User: The target is a bacteriophage protein.

Target sequence: MERDELADDRMAFMAGEVGCVVFELIYNGIEINKDNIVGFLEGKRKAVGNVIHKGVLRDAAEMVRKGK

Starting minibinder sequence: MSEKEEWEIIIAAFAAYLIKNIPPRPEKEKILKELEEILEKIRNGEITRKELVERLKKILEASKEKYKKYGDENILTMIKVLEKLIKQLE

Expert: All structures and binding effects discussed here are computed, and none has been measured.

User: What does V81L+L85I do to the binder?

Expert: The variant is predicted to bind worse. In the binder's fourth helix, V81 rests against the target's F23, I26 and Y27, while L85 grazes I26. Both swaps keep the hydrophobic character, so side-chain shape may matter, but the variant has no reliable placement from which to judge.

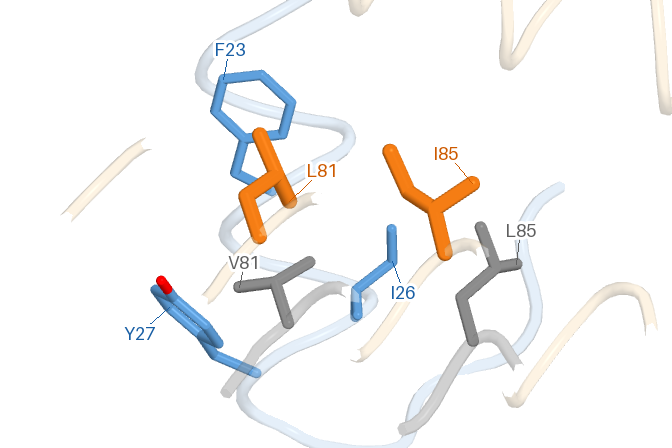
V81L+L85I is shown near target F23, I26 and Y27, with old side chains gray, new ones orange and target residues blue. Dashes in these pictures mark polar contacts in a single prediction; the discussion ignores those that don't recur across predictions.

User: What about E5N+Y17N+K20F in the first helix?

Expert: This is predicted to destabilize the complex, leaving the binder's position uncertain. Before the swaps, Y17 meets the target's F23, K20 meets its C20, and E5 has no lasting contact. Trading a ring for a small polar asparagine could uncover F23, though the three effects can't be separated.

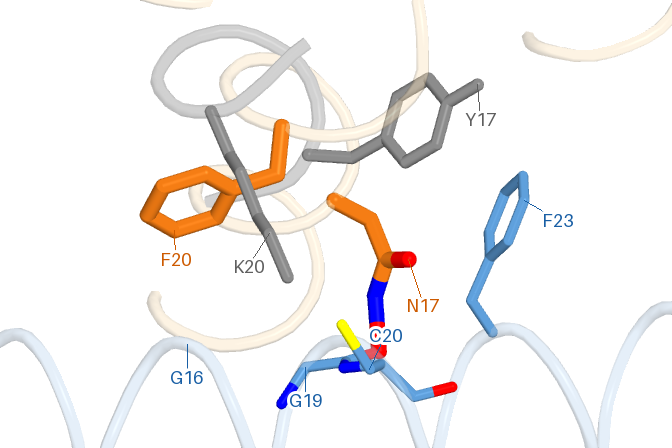
K20F and Y17N are shown with target G16, G19, C20 and F23.

User: How does E6M+K20L+Q88V fare?

Expert: It is predicted to bind worse. Binder E6 skims the target's I32, K20 lies against C20, and Q88 brushes I26 and G29. All three become hydrophobic, yet no clear docking emerges, and the old contacts don't explain why.

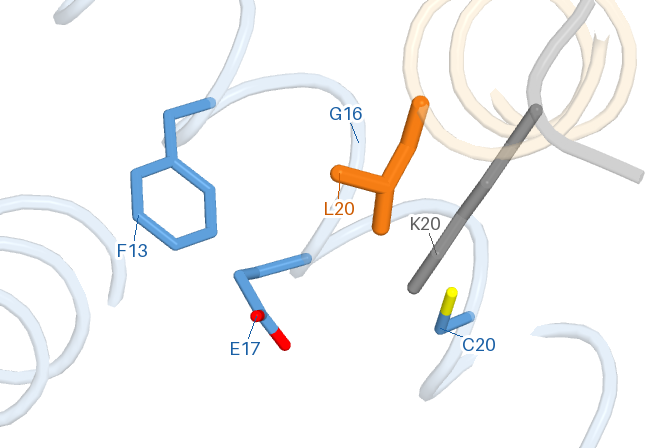
K20L appears beside target F13, G16, E17 and C20.

User: And A13L+K80H+L85M?

Expert: These swaps are predicted to destabilize the complex, with no dependable arrangement of the two chains. Binder A13 fits against the target's G19 and V22, K80 leans on Y27, and L85 lightly touches I26. Glycine lets a helix approach closely, so leucine may be too large there, although it isn't tested alone.

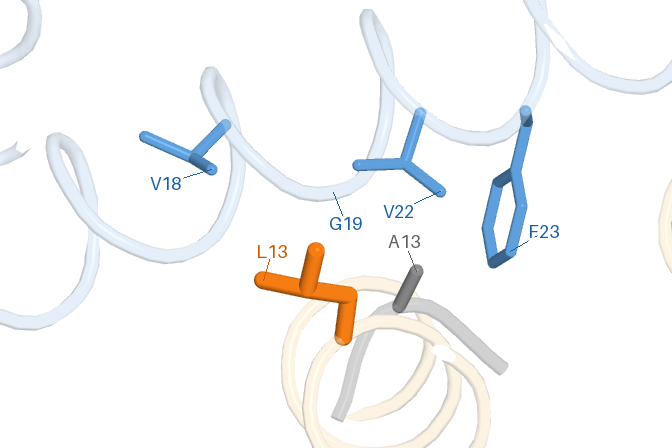
A13L is drawn with target V18, G19, V22 and F23.

User: What happens with M1F+L85F?

Expert: Predicted binding is about the same, so the starting design stays. At the binder's tip, F1 settles against the target's I32 and N33, where methionine only brushes N33 and K34. F85 grazes I26 just as leucine does. The extra contact brings no evident benefit.

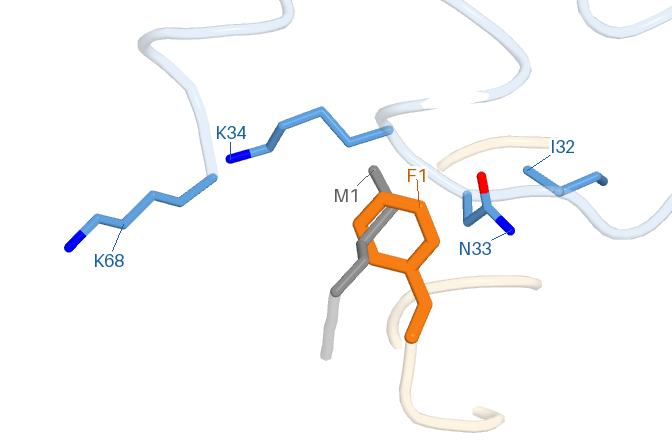
M1F is shown near target I32, N33, K34 and K68.

User: What does F14E do by itself?

Expert: It is predicted to bind worse, and the binder loses its well-defined position. Its F14 normally lies against the target's F23. Glutamate replaces a nonpolar ring with a charge that is costly to bury, which probably suits this oily patch poorly.

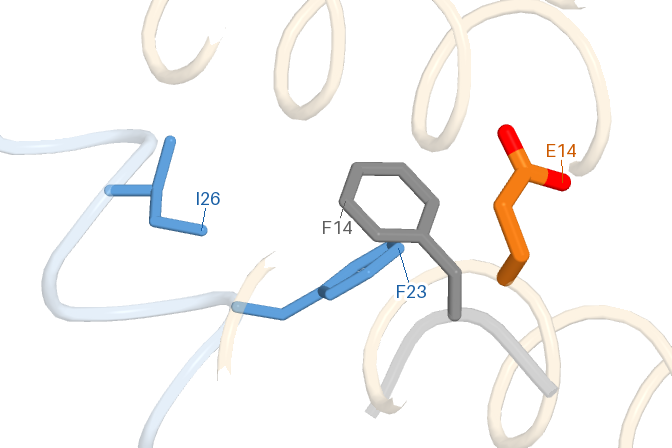
F14E is overlaid on the earlier design's pose, with target F23 and I26.

User: How about F14Y+V81F+K84V?

Expert: The prediction is a destabilized complex with no trustworthy docking. Binder F14 and V81 both touch the target's F23, with V81 also reaching I26 and Y27, and K84 lies along Y27. An added hydroxyl, a bulkier residue at 81 or a shorter one at 84 could each disturb that fit.

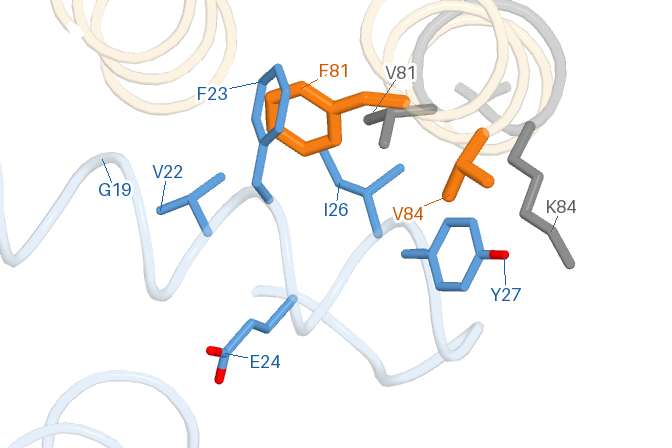
V81F and K84V are overlaid on the earlier design's pose, with target G19, V22, F23, E24, I26 and Y27.

User: What comes of K4L+E6V?

Expert: This variant is predicted to bind better and becomes the best design so far. Binder V6 packs against the target's I32, which glutamate only skims, and Q88 gains a hydrogen bond to the backbone of target I26. Position 4 has no steady target contact before or after. Pairing valine with isoleucine is a plausible reason, though neither swap is isolated.

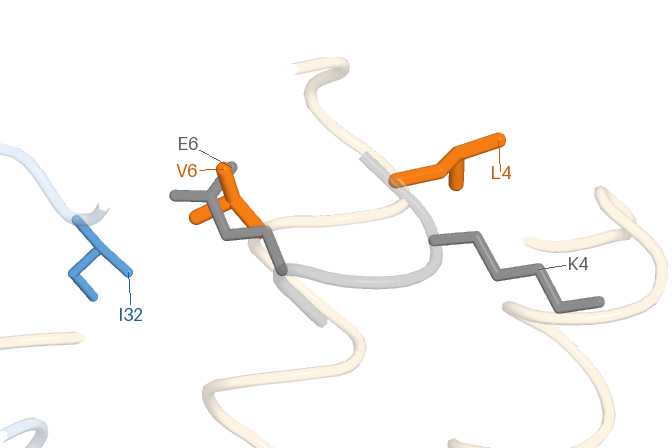
E6V and K4L are shown with target I32.

User: With those in place, what does I9T do?

Expert: It is predicted to stabilize the complex and is carried forward. In the preceding design, binder I9 rests on the target's I37. The smaller, more polar threonine only brushes V22, I32, I37 and K68. These light contacts don't readily explain the gain.

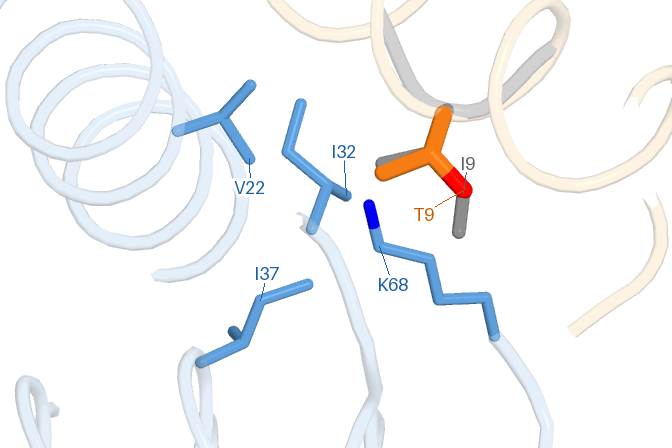
I9T appears among target V22, I32, I37 and K68.

User: And Y17F+I31L+I42V?

Expert: Together they are predicted to bind better, giving a new best design so far. Binder residue 17 keeps its ring against the target's F23 while shedding its hydroxyl, which may suit a nonpolar neighbor. Positions 31 and 42, in the binder's second helix, make no steady target contact either way, but could contribute through the fold.

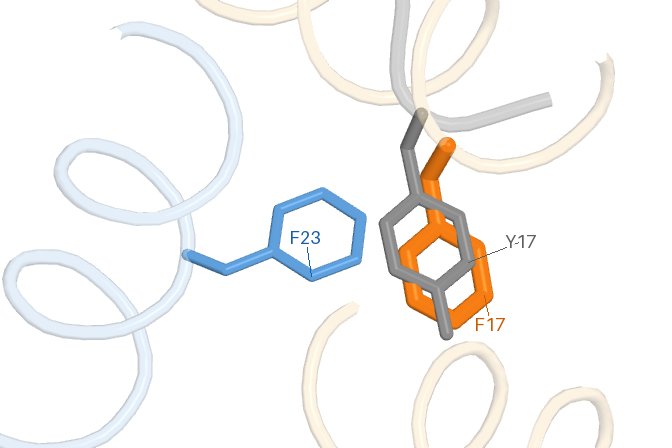
Y17F is drawn beside target F23.

User: What is the effect of A16E+F17L+L85W?

Expert: The variant is predicted to bind far worse, and its placement is unresolved. Binder A16 sits just at the target's A15, F17 meets F23, and L85 grazes I26. A charge near a nonpolar surface, a lost ring and a bulky tryptophan are all possible causes.

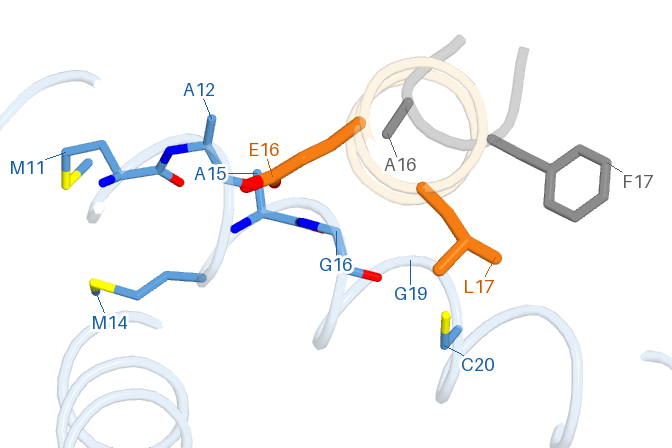
F17L and A16E are overlaid on the earlier design's pose, with target M11, A12, M14, A15, G16, G19 and C20.

User: What about F14M alone?

Expert: It is predicted to destabilize the complex greatly. Methionine still packs against the target's F23, and binder K80 gains contact with Y27, but binder Q88 loses its hydrogen bond to the I26 backbone. Hydrophobicity alone seems insufficient at 14, where phenylalanine's flat, rigid ring may hold the interface in register.

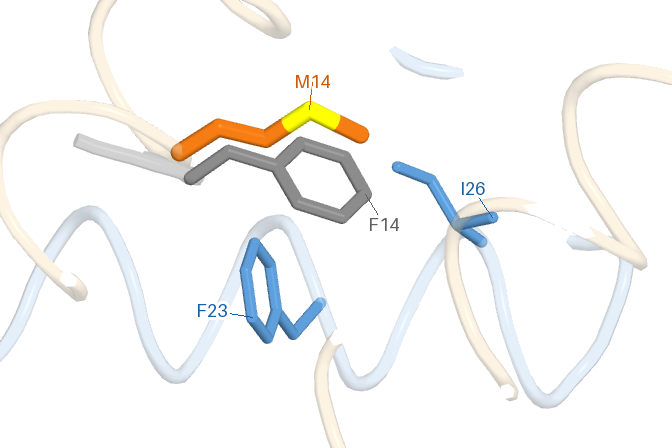
F14M is shown with target F23 and I26.

User: How does A13W+F14G+K80I turn out?

Expert: It is predicted to bind much worse, with no convincing docking. Binder A13 nestles against the target's G19, V22 and F23, F14 also meets F23, and K80 brushes Y27. Tryptophan probably crowds a tight spot, while glycine removes the neighboring ring and tends to weaken helices.

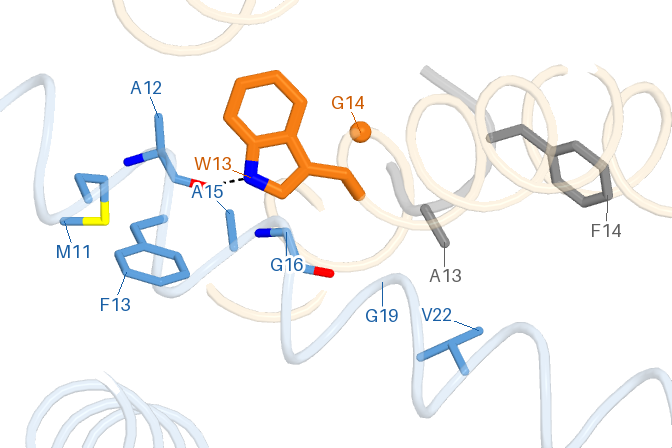
A13W and F14G appear with target M11, A12, F13, A15, G16, G19 and V22.

User: And A12V+A16E?

Expert: The pair is predicted to destabilize the complex sharply, leaving the pose in doubt. Binder A12 has no steady target contact, and A16 just reaches the target's A15. Both variants containing A16E fare badly, suggesting that glutamate fits poorly there, but it never appears alone, and valine also favors helices less than alanine does.

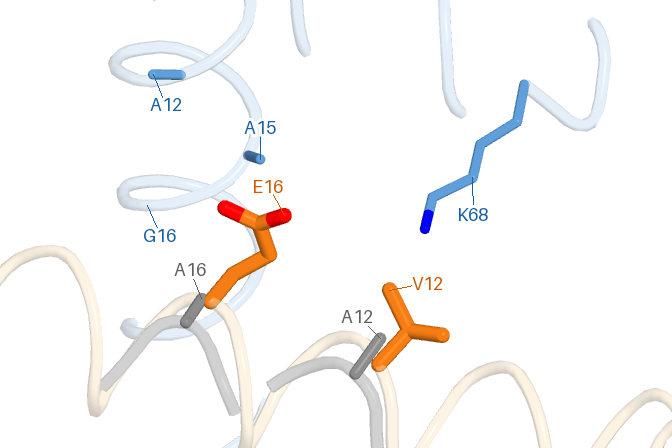
A16E and A12V are overlaid on the earlier design's pose, with target A12, A15, G16 and K68.

User: What does A15Q+N21Y+K66M do?

Expert: This variant is predicted to bind better, and all three swaps carry forward. Binder Y21 reaches the target's C20, where asparagine has no steady contact. Binder positions 15 and 66 have none before or after. The ring plausibly extends the nonpolar interface, though the gain belongs to the trio.

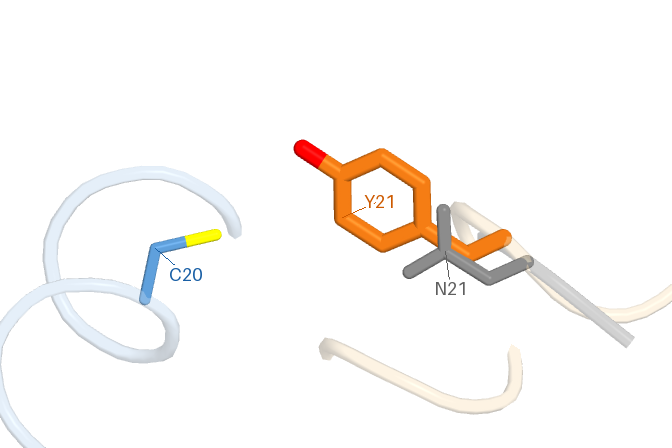
N21Y is drawn beside target C20.

User: What about K20V?

Expert: It is predicted to stabilize the complex and becomes the best design so far. Binder K20 forms a salt bridge with the target's E17 in the preceding design, and valine gives that up to pack against target A12 and G16. Binder Y21 also gains contact with G16, and T9 with I32. A compact side chain may let the helices sit closer, outweighing the lost charge pair. The earlier K20F and K20L are bulkier, but their accompanying swaps prevent a clean comparison.

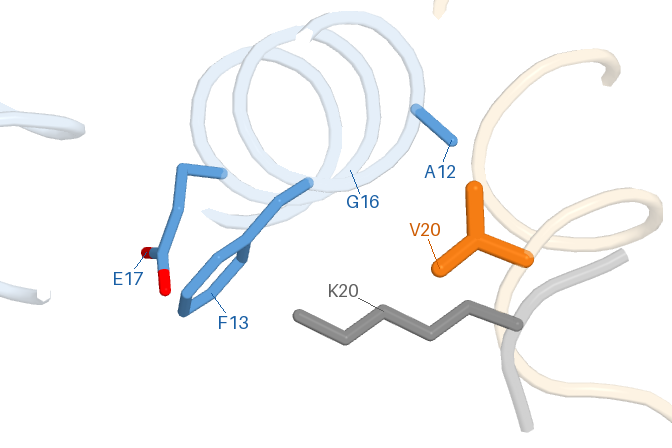
K20V is shown with target A12, F13, G16 and E17.

User: How does E8Y+I10T+A13L fare?

Expert: Predicted binding is far worse, and the binder has no settled position. Its I10 lies against the target's I26 and I32, A13 fits against G19, V22 and F23, and E8 has no steady contact. Threonine may weaken one hydrophobic patch while leucine overfills the next.

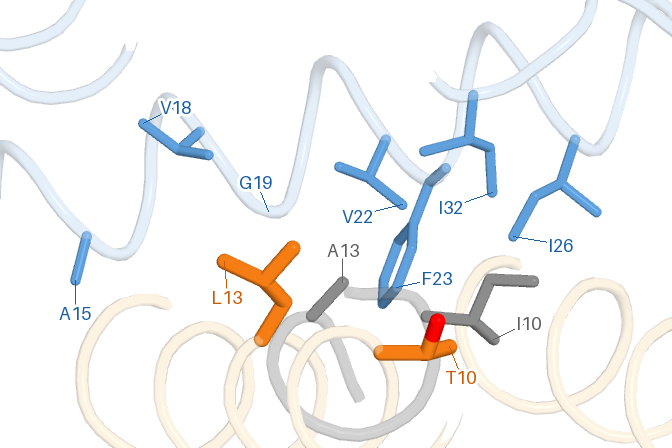
A13L and I10T appear with target A15, V18, G19, V22, F23, I26 and I32.

User: What happens with F17L+Y21D+M78Y?

Expert: A large destabilization of the complex is predicted, with no reliable pose. Binder F17 covers the target's C20 and F23, Y21 covers G16 and C20, and M78 touches F23. The swaps remove two rings, bring a negative charge near target E17 and add bulk at 78, any of which could hurt.

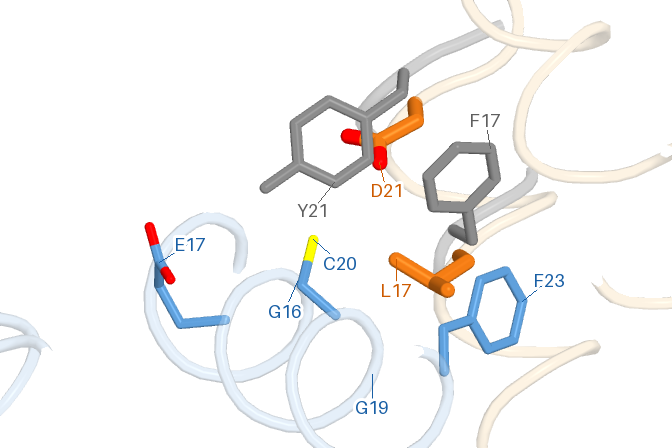
F17L and Y21D are drawn with target G16, E17, G19, C20 and F23.

User: And A13P+M78L+L85Y?

Expert: This variant is predicted to bind far worse, and how it would dock is unclear. Binder A13 meets the target's G19, V22 and F23, M78 meets F23, and L85 now packs against I26. Proline breaks helical hydrogen bonding and could kink the first helix at the heart of the interface, though the other swaps may contribute.

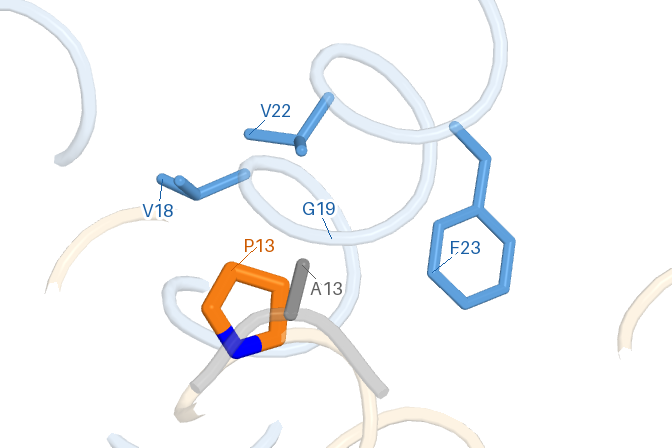
A13P is shown with target V18, G19, V22 and F23.

User: Which design is best overall?

Expert: It is the one completed by K20V, carrying K4L+E6V+I9T+A15Q+Y17F+V20's neighbor N21Y, along with I31L+I42V+K66M. It is predicted to bind far better than the starting design, and its modelled interface is confident.

Final sequence: MSELEVWETIIAAFQAFLIVYIPPRPEKEKLLKELEEILEKVRNGEITRKELVERLKKILEASKEMYKKYGDENILTMIKVLEKLIKQLE

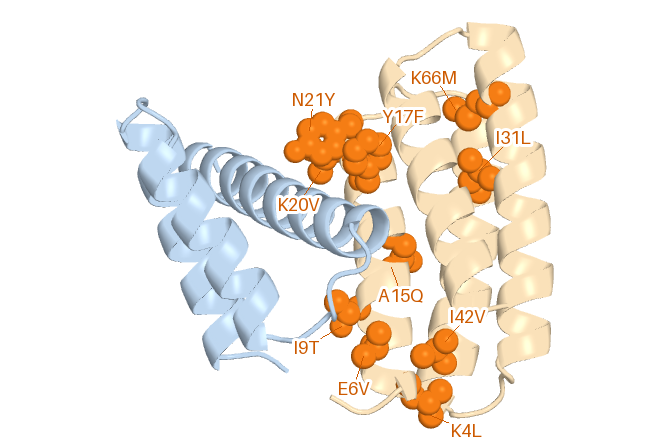
The whole final complex is shown with the target pale blue, the binder pale orange and side chains that differ from the start as orange spheres.

User: What does this target want from a binder?

Expert: The predictions favor a mostly nonpolar surface, formed by the binder's first and fourth helices, that surrounds the target's F23. Binder F14, F17, M78 and V81 all meet that ring. The clearest preference is for phenylalanine at 14, where both glutamate and methionine lower predicted binding on their own.

Along the first helix, the predictions favor small side chains facing the target's small residues: binder A13 against G19, A16 against A15, and V20 against A12 and G16. Beside them, the binder's Y21 ring covers target G16 and C20. Toward the other end, binder V6, T9 and I10 gather around target I32, with threonine preferred over isoleucine at 9. On the fourth helix, V81 and L85 provide hydrophobic contact with target I26, K84 lies along Y27, and Q88 offers a hydrogen bond to the I26 backbone.

The predictions argue against bulk or proline at binder position 13, glutamate at 16, and losing the ring at 17, although that evidence comes from combined swaps. They also suggest that snug packing at 20 is worth more than a salt bridge to the target's E17.